The surface that the binder covers on the target, an FCD domain protein from Paracoccus, is built mainly from helices, with a short loop at one edge and the end of a helix at another. It is mixed in character: a greasy strip of leucine, methionine and valine runs beside acidic glutamate and aspartate side chains, and several arginines flank the patch. The binder is a nanobody, a single antibody domain that reaches its target through three loops, CDR1, CDR2 and CDR3. Residues in both chains are numbered sequentially from the first residue shown.

Target sequence: MSPDPSRSTDPTALLDQFEALGEISALCATLAARRAPLAEMQALEDLVNRIEEADPHAFRQASLDLHDRICRLTKNAELGGLAAGLRTRLAPLWPVWPVGDDRRQRAMHEYRALAEAICDRDEDQAAIVMRGHLRALSREVLFTAGVCPTDLV

Starting binder sequence: QVQLQESGGGSVQAGGSLKLSCAASGRDLYVPRMGWFRQAPGQDREFVATIGRLGSTDYADSVKGRFTISRDNAKNTGYLQMNSLKPEDTAVYYCAAKIIYEEDPNVGKDYWGQGTQVTVSS

The two are predicted to dock like this:
Amino acid sequence: MSPDPSRSTDPTALLDQFEALGEISALCATLAARRAPLAEMQALEDLVNRIEEADPHAFRQASLDLHDRICRLTKNAELGGLAAGLRTRLAPLWPVWPVGDDRRQRAMHEYRALAEAICDRDEDQAAIVMRGHLRALSREVLFTAGVCPTDLV
Amino acid sequence: QVQLQESGGGSVQAGGSLKLSCAASGRDLYVPRMGWFRQAPGQDREFVATIGRLGSTDYADSVKGRFTISRDNAKNTGYLQMNSLKPEDTAVYYCAAKIIYEEDPNVGKDYWGQGTQVTVSS
């Protein structure tokens, strides 16, 4: 069973899910920056480079794979599991952007910055970038779904 | 043993260009971040630009649009292209790099070059 934004009459549920994902994923980025082995840093760089060149559907999947990778780098299965659970529920809503789309280019910049913060071992920056990325993504998803809190009066 | 060697400084007339280089030398280095700072006489050292391994950049407002930072990851070398130079760009320019050794849960160490003088005449 997949989430479908057209099935929800309560945008608060989607907003809450994205807020929770954002905060939990920021903690995952923090721990990944602290704990990722040096060998995994090169693999993270390679993954981000492959995302940039992907067709639209592969881009979406590679974006989700990046988040899964970061969760594994936490070395904390409980925290990673919470983030993965939310991401699995929200995955069907993850946007598919055409090649050259401005929103895709912004996301790509955020993915580079996120991977670089992890590779820098910069826990605070990794959390900031992850949280900002997921806030921007949630605004995109809610807009695309046609859901606005003021429309629910 | 890690060393940062800056080069490319010198004197130029206002409106001119210079390109600084910073080579990190040592065995088996991982250099996730490189950057440039500058210090004019009687002033605090100020941030100029930084670049990560995947090419994300950040610049001080005073140099945006005029300076471009880049890097060659295979050579562990950073570059700062400085165009449209102004007399207020006159300073000693310092390369900085974050360097991470072998698997260690601690953060990497920051290294600094000796500095290279840039002088911009009116």

In the starting model, CDR1 places Tyr30 against target Leu38, Met41, Glu45 and Cys119, with a hydrogen bond to Glu45. Beside it, Pro32 touches target Cys119 and Asp120, and Arg33 forms a salt bridge with Asp120. In CDR2, Arg53 pairs with target Glu45, Leu54 lies among Glu45, Val48, Arg112 and Glu116, and the stretch from Arg53 to Ser56 hydrogen-bonds to Glu116. CDR3 contributes Lys98, which rests against target Asp120.

The structures and the direction of every binding change described here come from computation, and no measurement has confirmed them. Each variant is compared with the incumbent, meaning the best-scoring design so far, and replaces it only if it scores higher.

The first variant carries the mutation aspartate 104 to lysine, in CDR3. Predicted binding is unchanged, and the incumbent stays. Neither the old side chain nor the new one has a steady contact with the target, which probably explains why even a reversal of charge has so little effect. Nearby, the binder's Ile100 picks up contacts with target Leu38 and Arg121, but these bring no predicted gain.

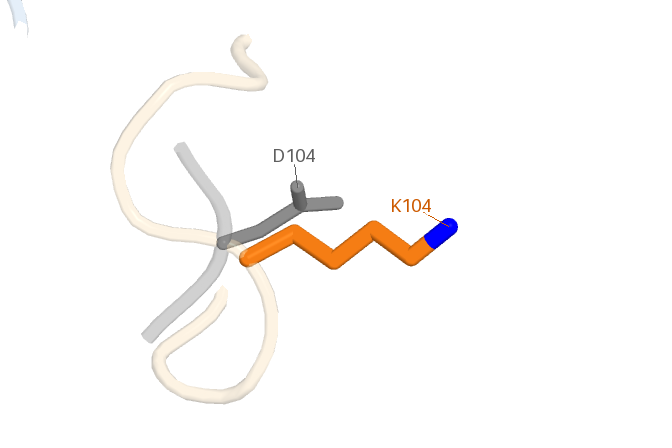
Lysine 104 of the binder (orange) in place of aspartate 104 (gray), with no target residue, which would be blue, close enough to be drawn. Throughout, dashed lines are the polar contacts of just the one model drawn; the description keeps to bonds found in a majority of the models.

Serine 56 to alanine, in CDR2, is predicted to bind more weakly, so the incumbent is kept. Serine 56 hydrogen-bonds to target Glu116 through both its backbone and its side chain. Alanine keeps the backbone bond and touches Glu116, but has no polar group with which to replace the side-chain bond. That loss is the likely reason for the lower score, although Arg33 and Lys98 also lose contact with target Asp120 in this model.

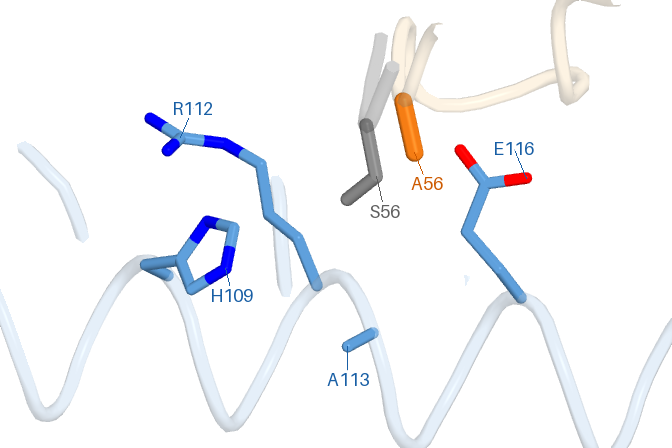
Serine 56 to alanine on the binder, beside target His109, Arg112, Ala113 and Glu116.

Arginine 53 to lysine, also in CDR2, scores level with the incumbent, which is retained. Arginine 53 forms a salt bridge with target Glu45 and a backbone hydrogen bond to Glu116. Lysine keeps the salt bridge and lies against Glu45, while the backbone bond no longer appears. The shared positive charge plausibly accounts for the even result, since either side chain can pair with the acidic Glu45.

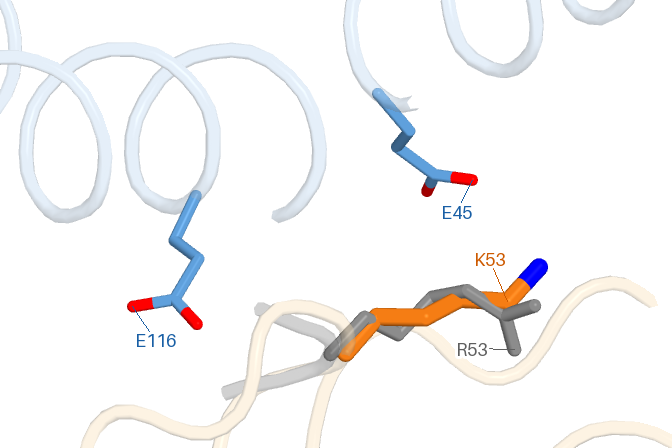
Arginine 53 to lysine on the binder, beside target Glu45 and Glu116.

Tyrosine 30 to isoleucine, in CDR1, is strongly disfavored by the calculation, and the incumbent remains in place. Tyrosine 30 touches target Leu38, Met41, Glu45 and Cys119 and hydrogen-bonds to Glu45. With isoleucine, the model no longer settles on a reliable placement of the binder, so there are no trustworthy new contacts to compare. Isoleucine is greasy but lacks the aromatic ring, and the loss of that ring is a reasonable suspect.

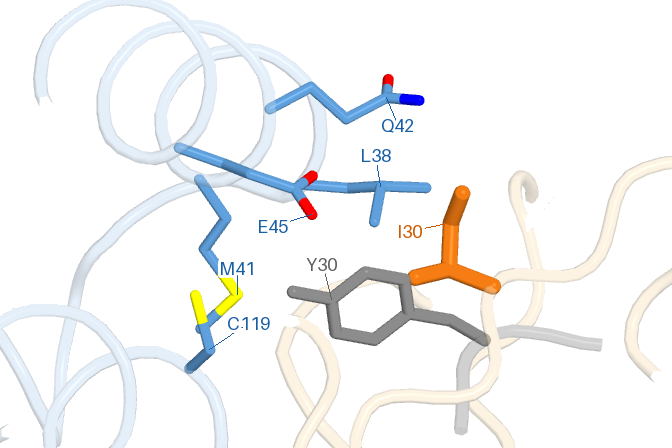
Tyrosine 30 to isoleucine on the binder, beside target Leu38, Met41, Gln42, Glu45 and Cys119.

Glutamate 102 to arginine, in CDR3, is neither more nor less likely to bind, by the model, and is not carried forward. Glutamate 102 only grazes target Leu38, and arginine does the same. Leu38 is uncharged, so a swap of charge at such a marginal contact may simply have little to act on.

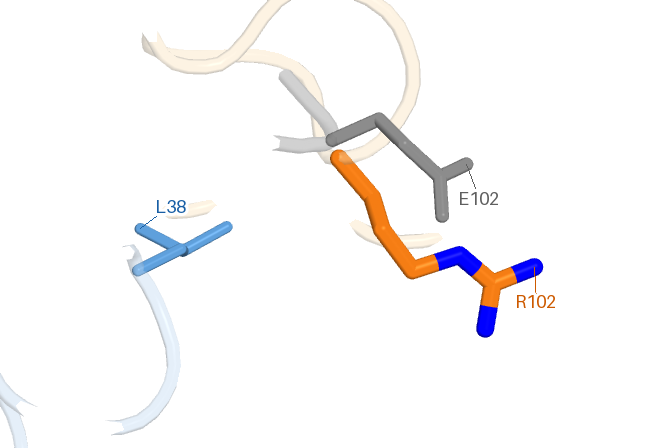
Glutamate 102 to arginine on the binder, beside target Leu38.

The next variant combines two neighboring CDR3 mutations, asparagine 106 to tyrosine and valine 107 to asparagine. It is predicted to bind more tightly and becomes the new incumbent. Asparagine 106 has only a glancing contact with target Arg121, whereas tyrosine 106 lies against both Arg35 and Arg121. Residue 107 has no steady contact before or after. Ile100 also gains contact with target Leu38. The broad aromatic side chain at 106 may help by covering more of the arginine-lined edge, but the two mutations are not tested apart, so the gain belongs to the pair.

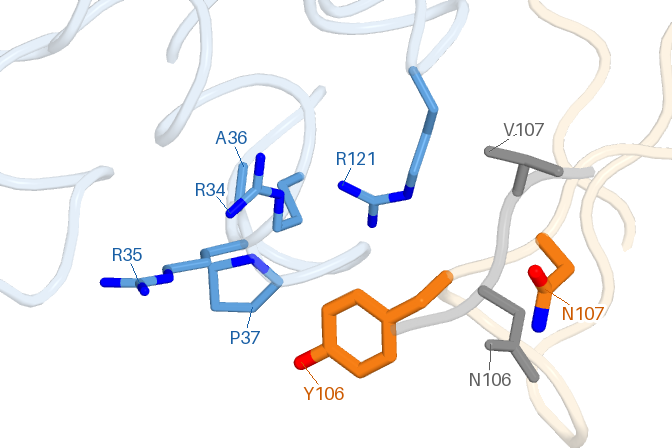
Asparagine 106 to tyrosine and valine 107 to asparagine on the binder, beside target Arg34, Arg35, Ala36, Pro37 and Arg121.

Arginine 53 to proline and glycine 55 to methionine, made together in CDR2, score far below the incumbent, which still carries Tyr106 and Asn107. In that incumbent, Arg53 pairs with target Glu45, and Gly55 offers a backbone hydrogen bond to Glu116. The altered loop has no reliably modelled placement on the target. Proline cannot supply the positive charge that arginine and lysine share, which may contribute, but methionine arrives at the same time and the damage cannot be assigned to either mutation.

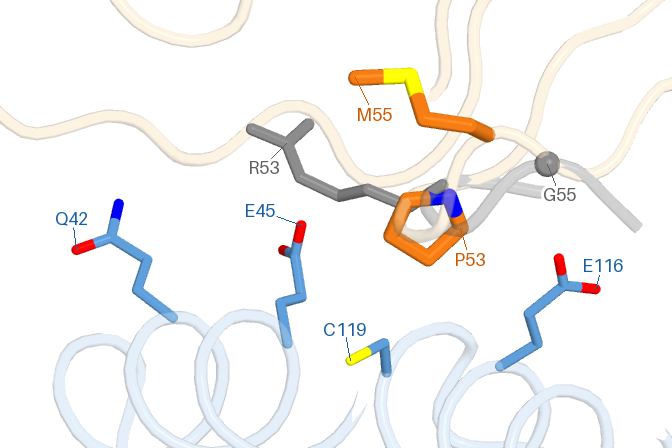
Arginine 53 to proline and glycine 55 to methionine on the binder, beside target Gln42, Glu45, Glu116 and Cys119.

Serine 56 to histidine is much less likely to bind, by the model, and the incumbent holds. The backbone hydrogen bond to target Glu116 survives, but the side-chain bond to the same residue disappears, as it does with alanine. Histidine is polar, yet it is much bulkier than serine and does not recover that bond in the model, which is the simplest reading of the drop.

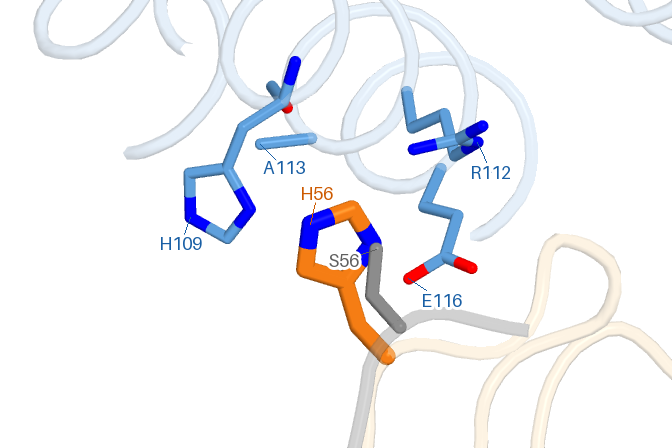
Serine 56 to histidine on the binder, beside target His109, Arg112, Ala113 and Glu116.

Proline 105 to glutamate, in CDR3, is favored by the calculation and is carried forward. Proline 105 lies against target Leu38 and makes a backbone hydrogen bond to Arg121. Glutamate keeps both contacts and adds a side-chain hydrogen bond to the backbone of Leu38. Its neighbor Tyr106 gains a hydrogen bond to the backbone of target Arg35. The improvement plausibly comes from a polar side chain that adds bonding without giving up what proline already provides.

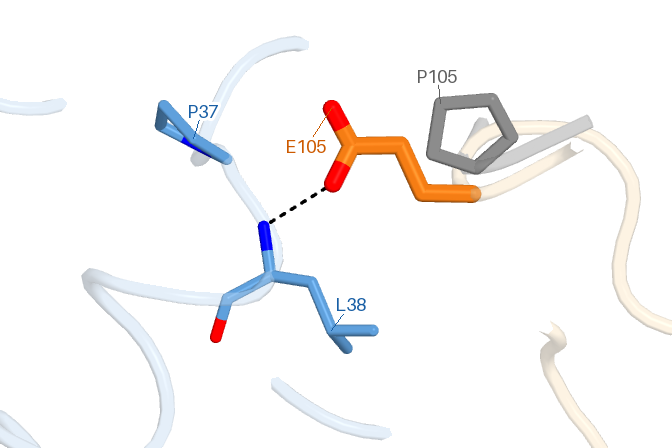
Proline 105 to glutamate on the binder, beside target Pro37 and Leu38.

Proline 32 to lysine, in CDR1, sharply reduces predicted binding, and the incumbent, now with Glu105, is unchanged. Proline 32 touches target Cys119 and Asp120. Lysine stays against Asp120 and hydrogen-bonds to the backbone of Cys119, so on its own it appears well placed. Around it, however, Tyr30 leaves Cys119 for Gln42, Arg33 loses contact with Asp120 while forming a salt bridge with Glu116, and Leu54 trades Val48 for Ala115. Exchanging a compact, uncharged residue for a long, charged one may disturb these neighbors, though the contacts do not fully explain so large a drop.

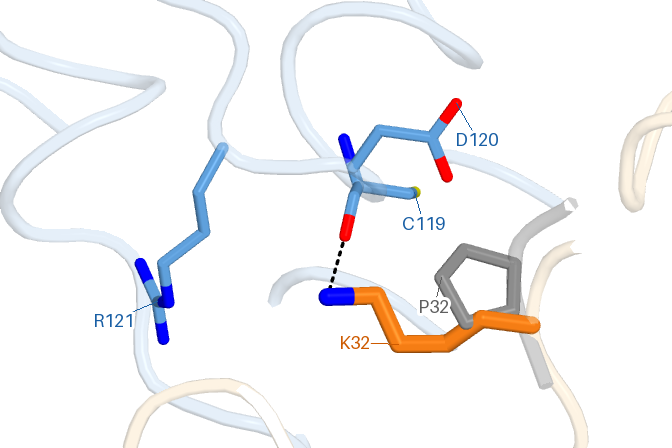
Proline 32 to lysine on the binder, beside target Cys119, Asp120 and Arg121.

Serine 56 to histidine, now made in the improved background, again scores below the incumbent, this time by a plain rather than a large margin, and is not kept. The side-chain hydrogen bond to target Glu116 is lost once more, while the backbone bond stays. Arg33 gains a salt bridge with Glu116, and Lys98 a hydrogen bond to the backbone of Asp120. These additions evidently do not make up for the change at 56, which fits a preference for serine's small polar side chain.

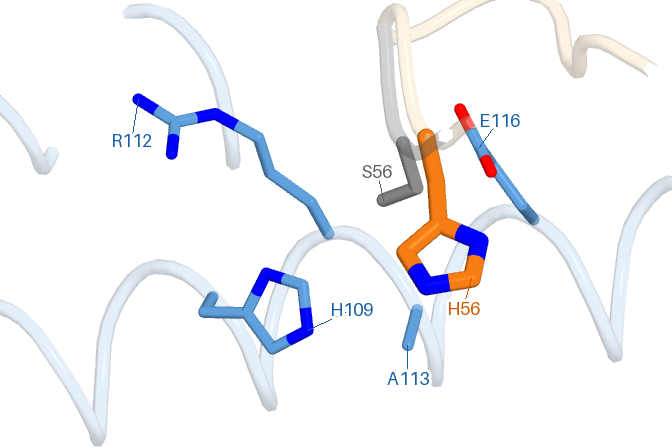
Serine 56 to histidine on the binder in the later background, beside target His109, Arg112, Ala113 and Glu116.

Tyrosine 30 to isoleucine and arginine 33 to lysine, both in CDR1, are together predicted to bind far more weakly, and the incumbent survives. Isoleucine 30 still touches target Leu38 and Met41 but loses Glu45 and Cys119. Lysine 33 keeps the salt bridge with Asp120 but not the wider contact with it. Arg53 also loses its backbone bond to Glu116, while Lys98 gains a bond to the backbone of Asp120. The smaller, non-aromatic residue at 30 is again a plausible cause, but this pair does not separate it from the change at 33.

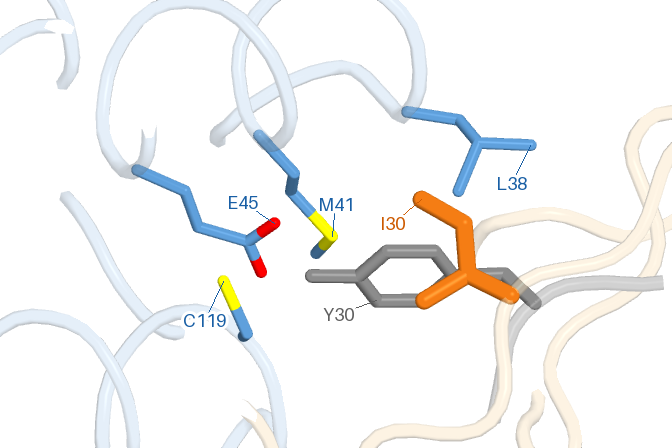
Tyrosine 30 to isoleucine on the binder, beside target Leu38, Met41, Glu45 and Cys119.

Serine 56 to glutamate is less likely to bind, by the model, so serine stays. On contacts alone this is surprising. Glutamate 56 reaches target His109, Arg112, Ala113 and Glu116, with a hydrogen bond to His109, a salt bridge with Arg112 and the usual backbone bond to Glu116. What it lacks is serine's side-chain bond to Glu116, and it sets a negative charge beside that acidic residue. Repulsion there may outweigh the new contacts.

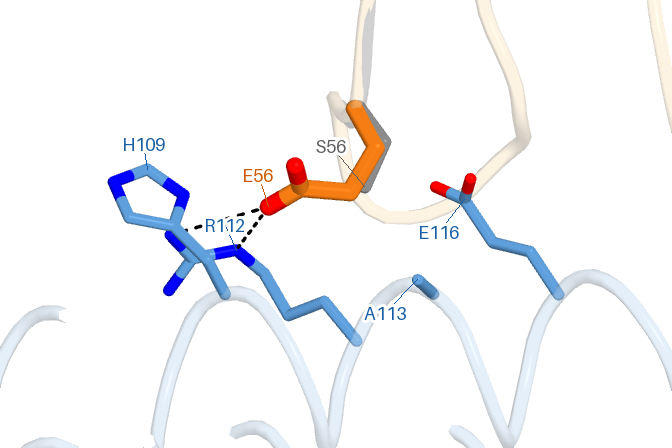
Serine 56 to glutamate on the binder, beside target His109, Arg112, Ala113 and Glu116.

Tyrosine 30 to phenylalanine leaves predicted binding essentially where it was, and the incumbent keeps its tyrosine. Phenylalanine lacks the hydroxyl group and loses the hydrogen bond to target Glu45, yet its ring still lies against Leu38 and Cys119 and now touches Gln42. Ile100 loses its contact with Leu38. Set beside the poor scores of the isoleucine variants, this suggests that the aromatic ring matters more here than the hydroxyl.

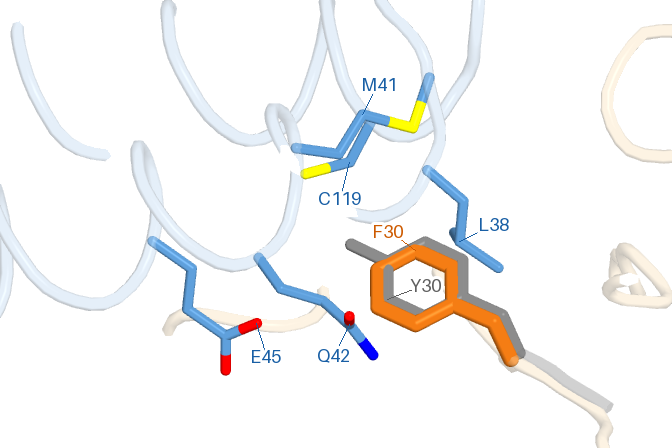
Tyrosine 30 to phenylalanine on the binder, beside target Leu38, Met41, Gln42, Glu45 and Cys119.

Glycine 108 to valine, in CDR3, improves predicted binding and becomes the incumbent. Glycine 108 has no steady contact with the target, whereas valine 108 lies against Arg121. Tyr106 shifts at the same time, losing its contact with Arg121 and its bond to the backbone of Arg35 but gaining contact with Pro37. The likeliest benefit is that valine supplies a side chain where glycine has none.

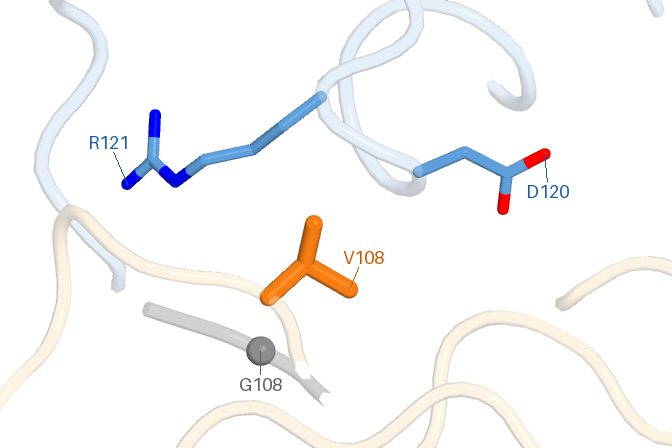
Glycine 108 to valine on the binder, beside target Asp120 and Arg121.

This incumbent is the best design overall, and it scores far above the starting sequence. It differs from the start only in CDR3, at Glu105, Tyr106, Asn107 and Val108, and its interface is modelled with confidence.

Best binder sequence: QVQLQESGGGSVQAGGSLKLSCAASGRDLYVPRMGWFRQAPGQDREFVATIGRLGSTDYADSVKGRFTISRDNAKNTGYLQMNSLKPEDTAVYYCAAKIIYEEDEYNVKDYWGQGTQVTVSS

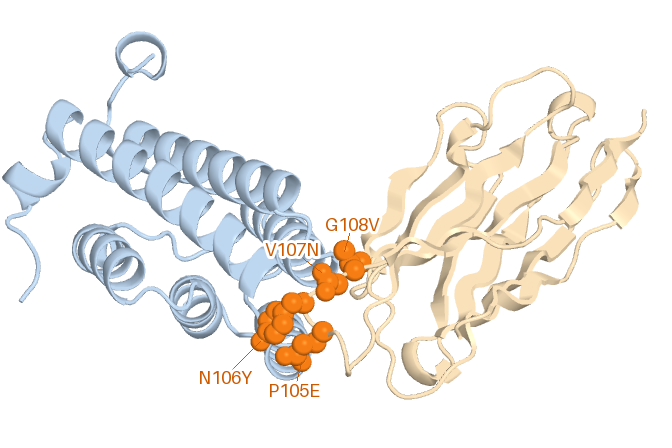
The whole complex, with the target in pale blue, the binder in pale orange and the side chains that differ from the start as orange spheres.

Taken together, the predictions favor a binder that meets the greasy strip around target Leu38 and Met41 with an aromatic residue at position 30. Tyrosine and phenylalanine score alike there, while isoleucine is best avoided. Position 53 should carry a positive charge to face Glu45, and arginine and lysine serve equally well. Position 56, next to Glu116, favors serine: alanine, histidine and glutamate all lose its side-chain bond and all score lower, even when glutamate finds new partners. At position 32, compact proline is preferred to lysine, despite the acidic Asp120 nearby.

The predicted gains all come from the part of CDR3 that faces Leu38 and the edge formed by Arg35, Pro37 and Arg121. Glutamate at 105 and valine at 108 each help when introduced alone. Tyrosine at 106 probably contributes through its broad contact, but it is tested only together with asparagine 107. Positions 102 and 104 tolerate a reversed charge without predicted gain or loss, so they offer little leverage in these models. Leu54, Lys98 and Ile100 also touch the target in the best design, but none of them is varied here, and their importance remains open. So does the separate role of Arg33, and of Gly55, each changed only alongside another residue.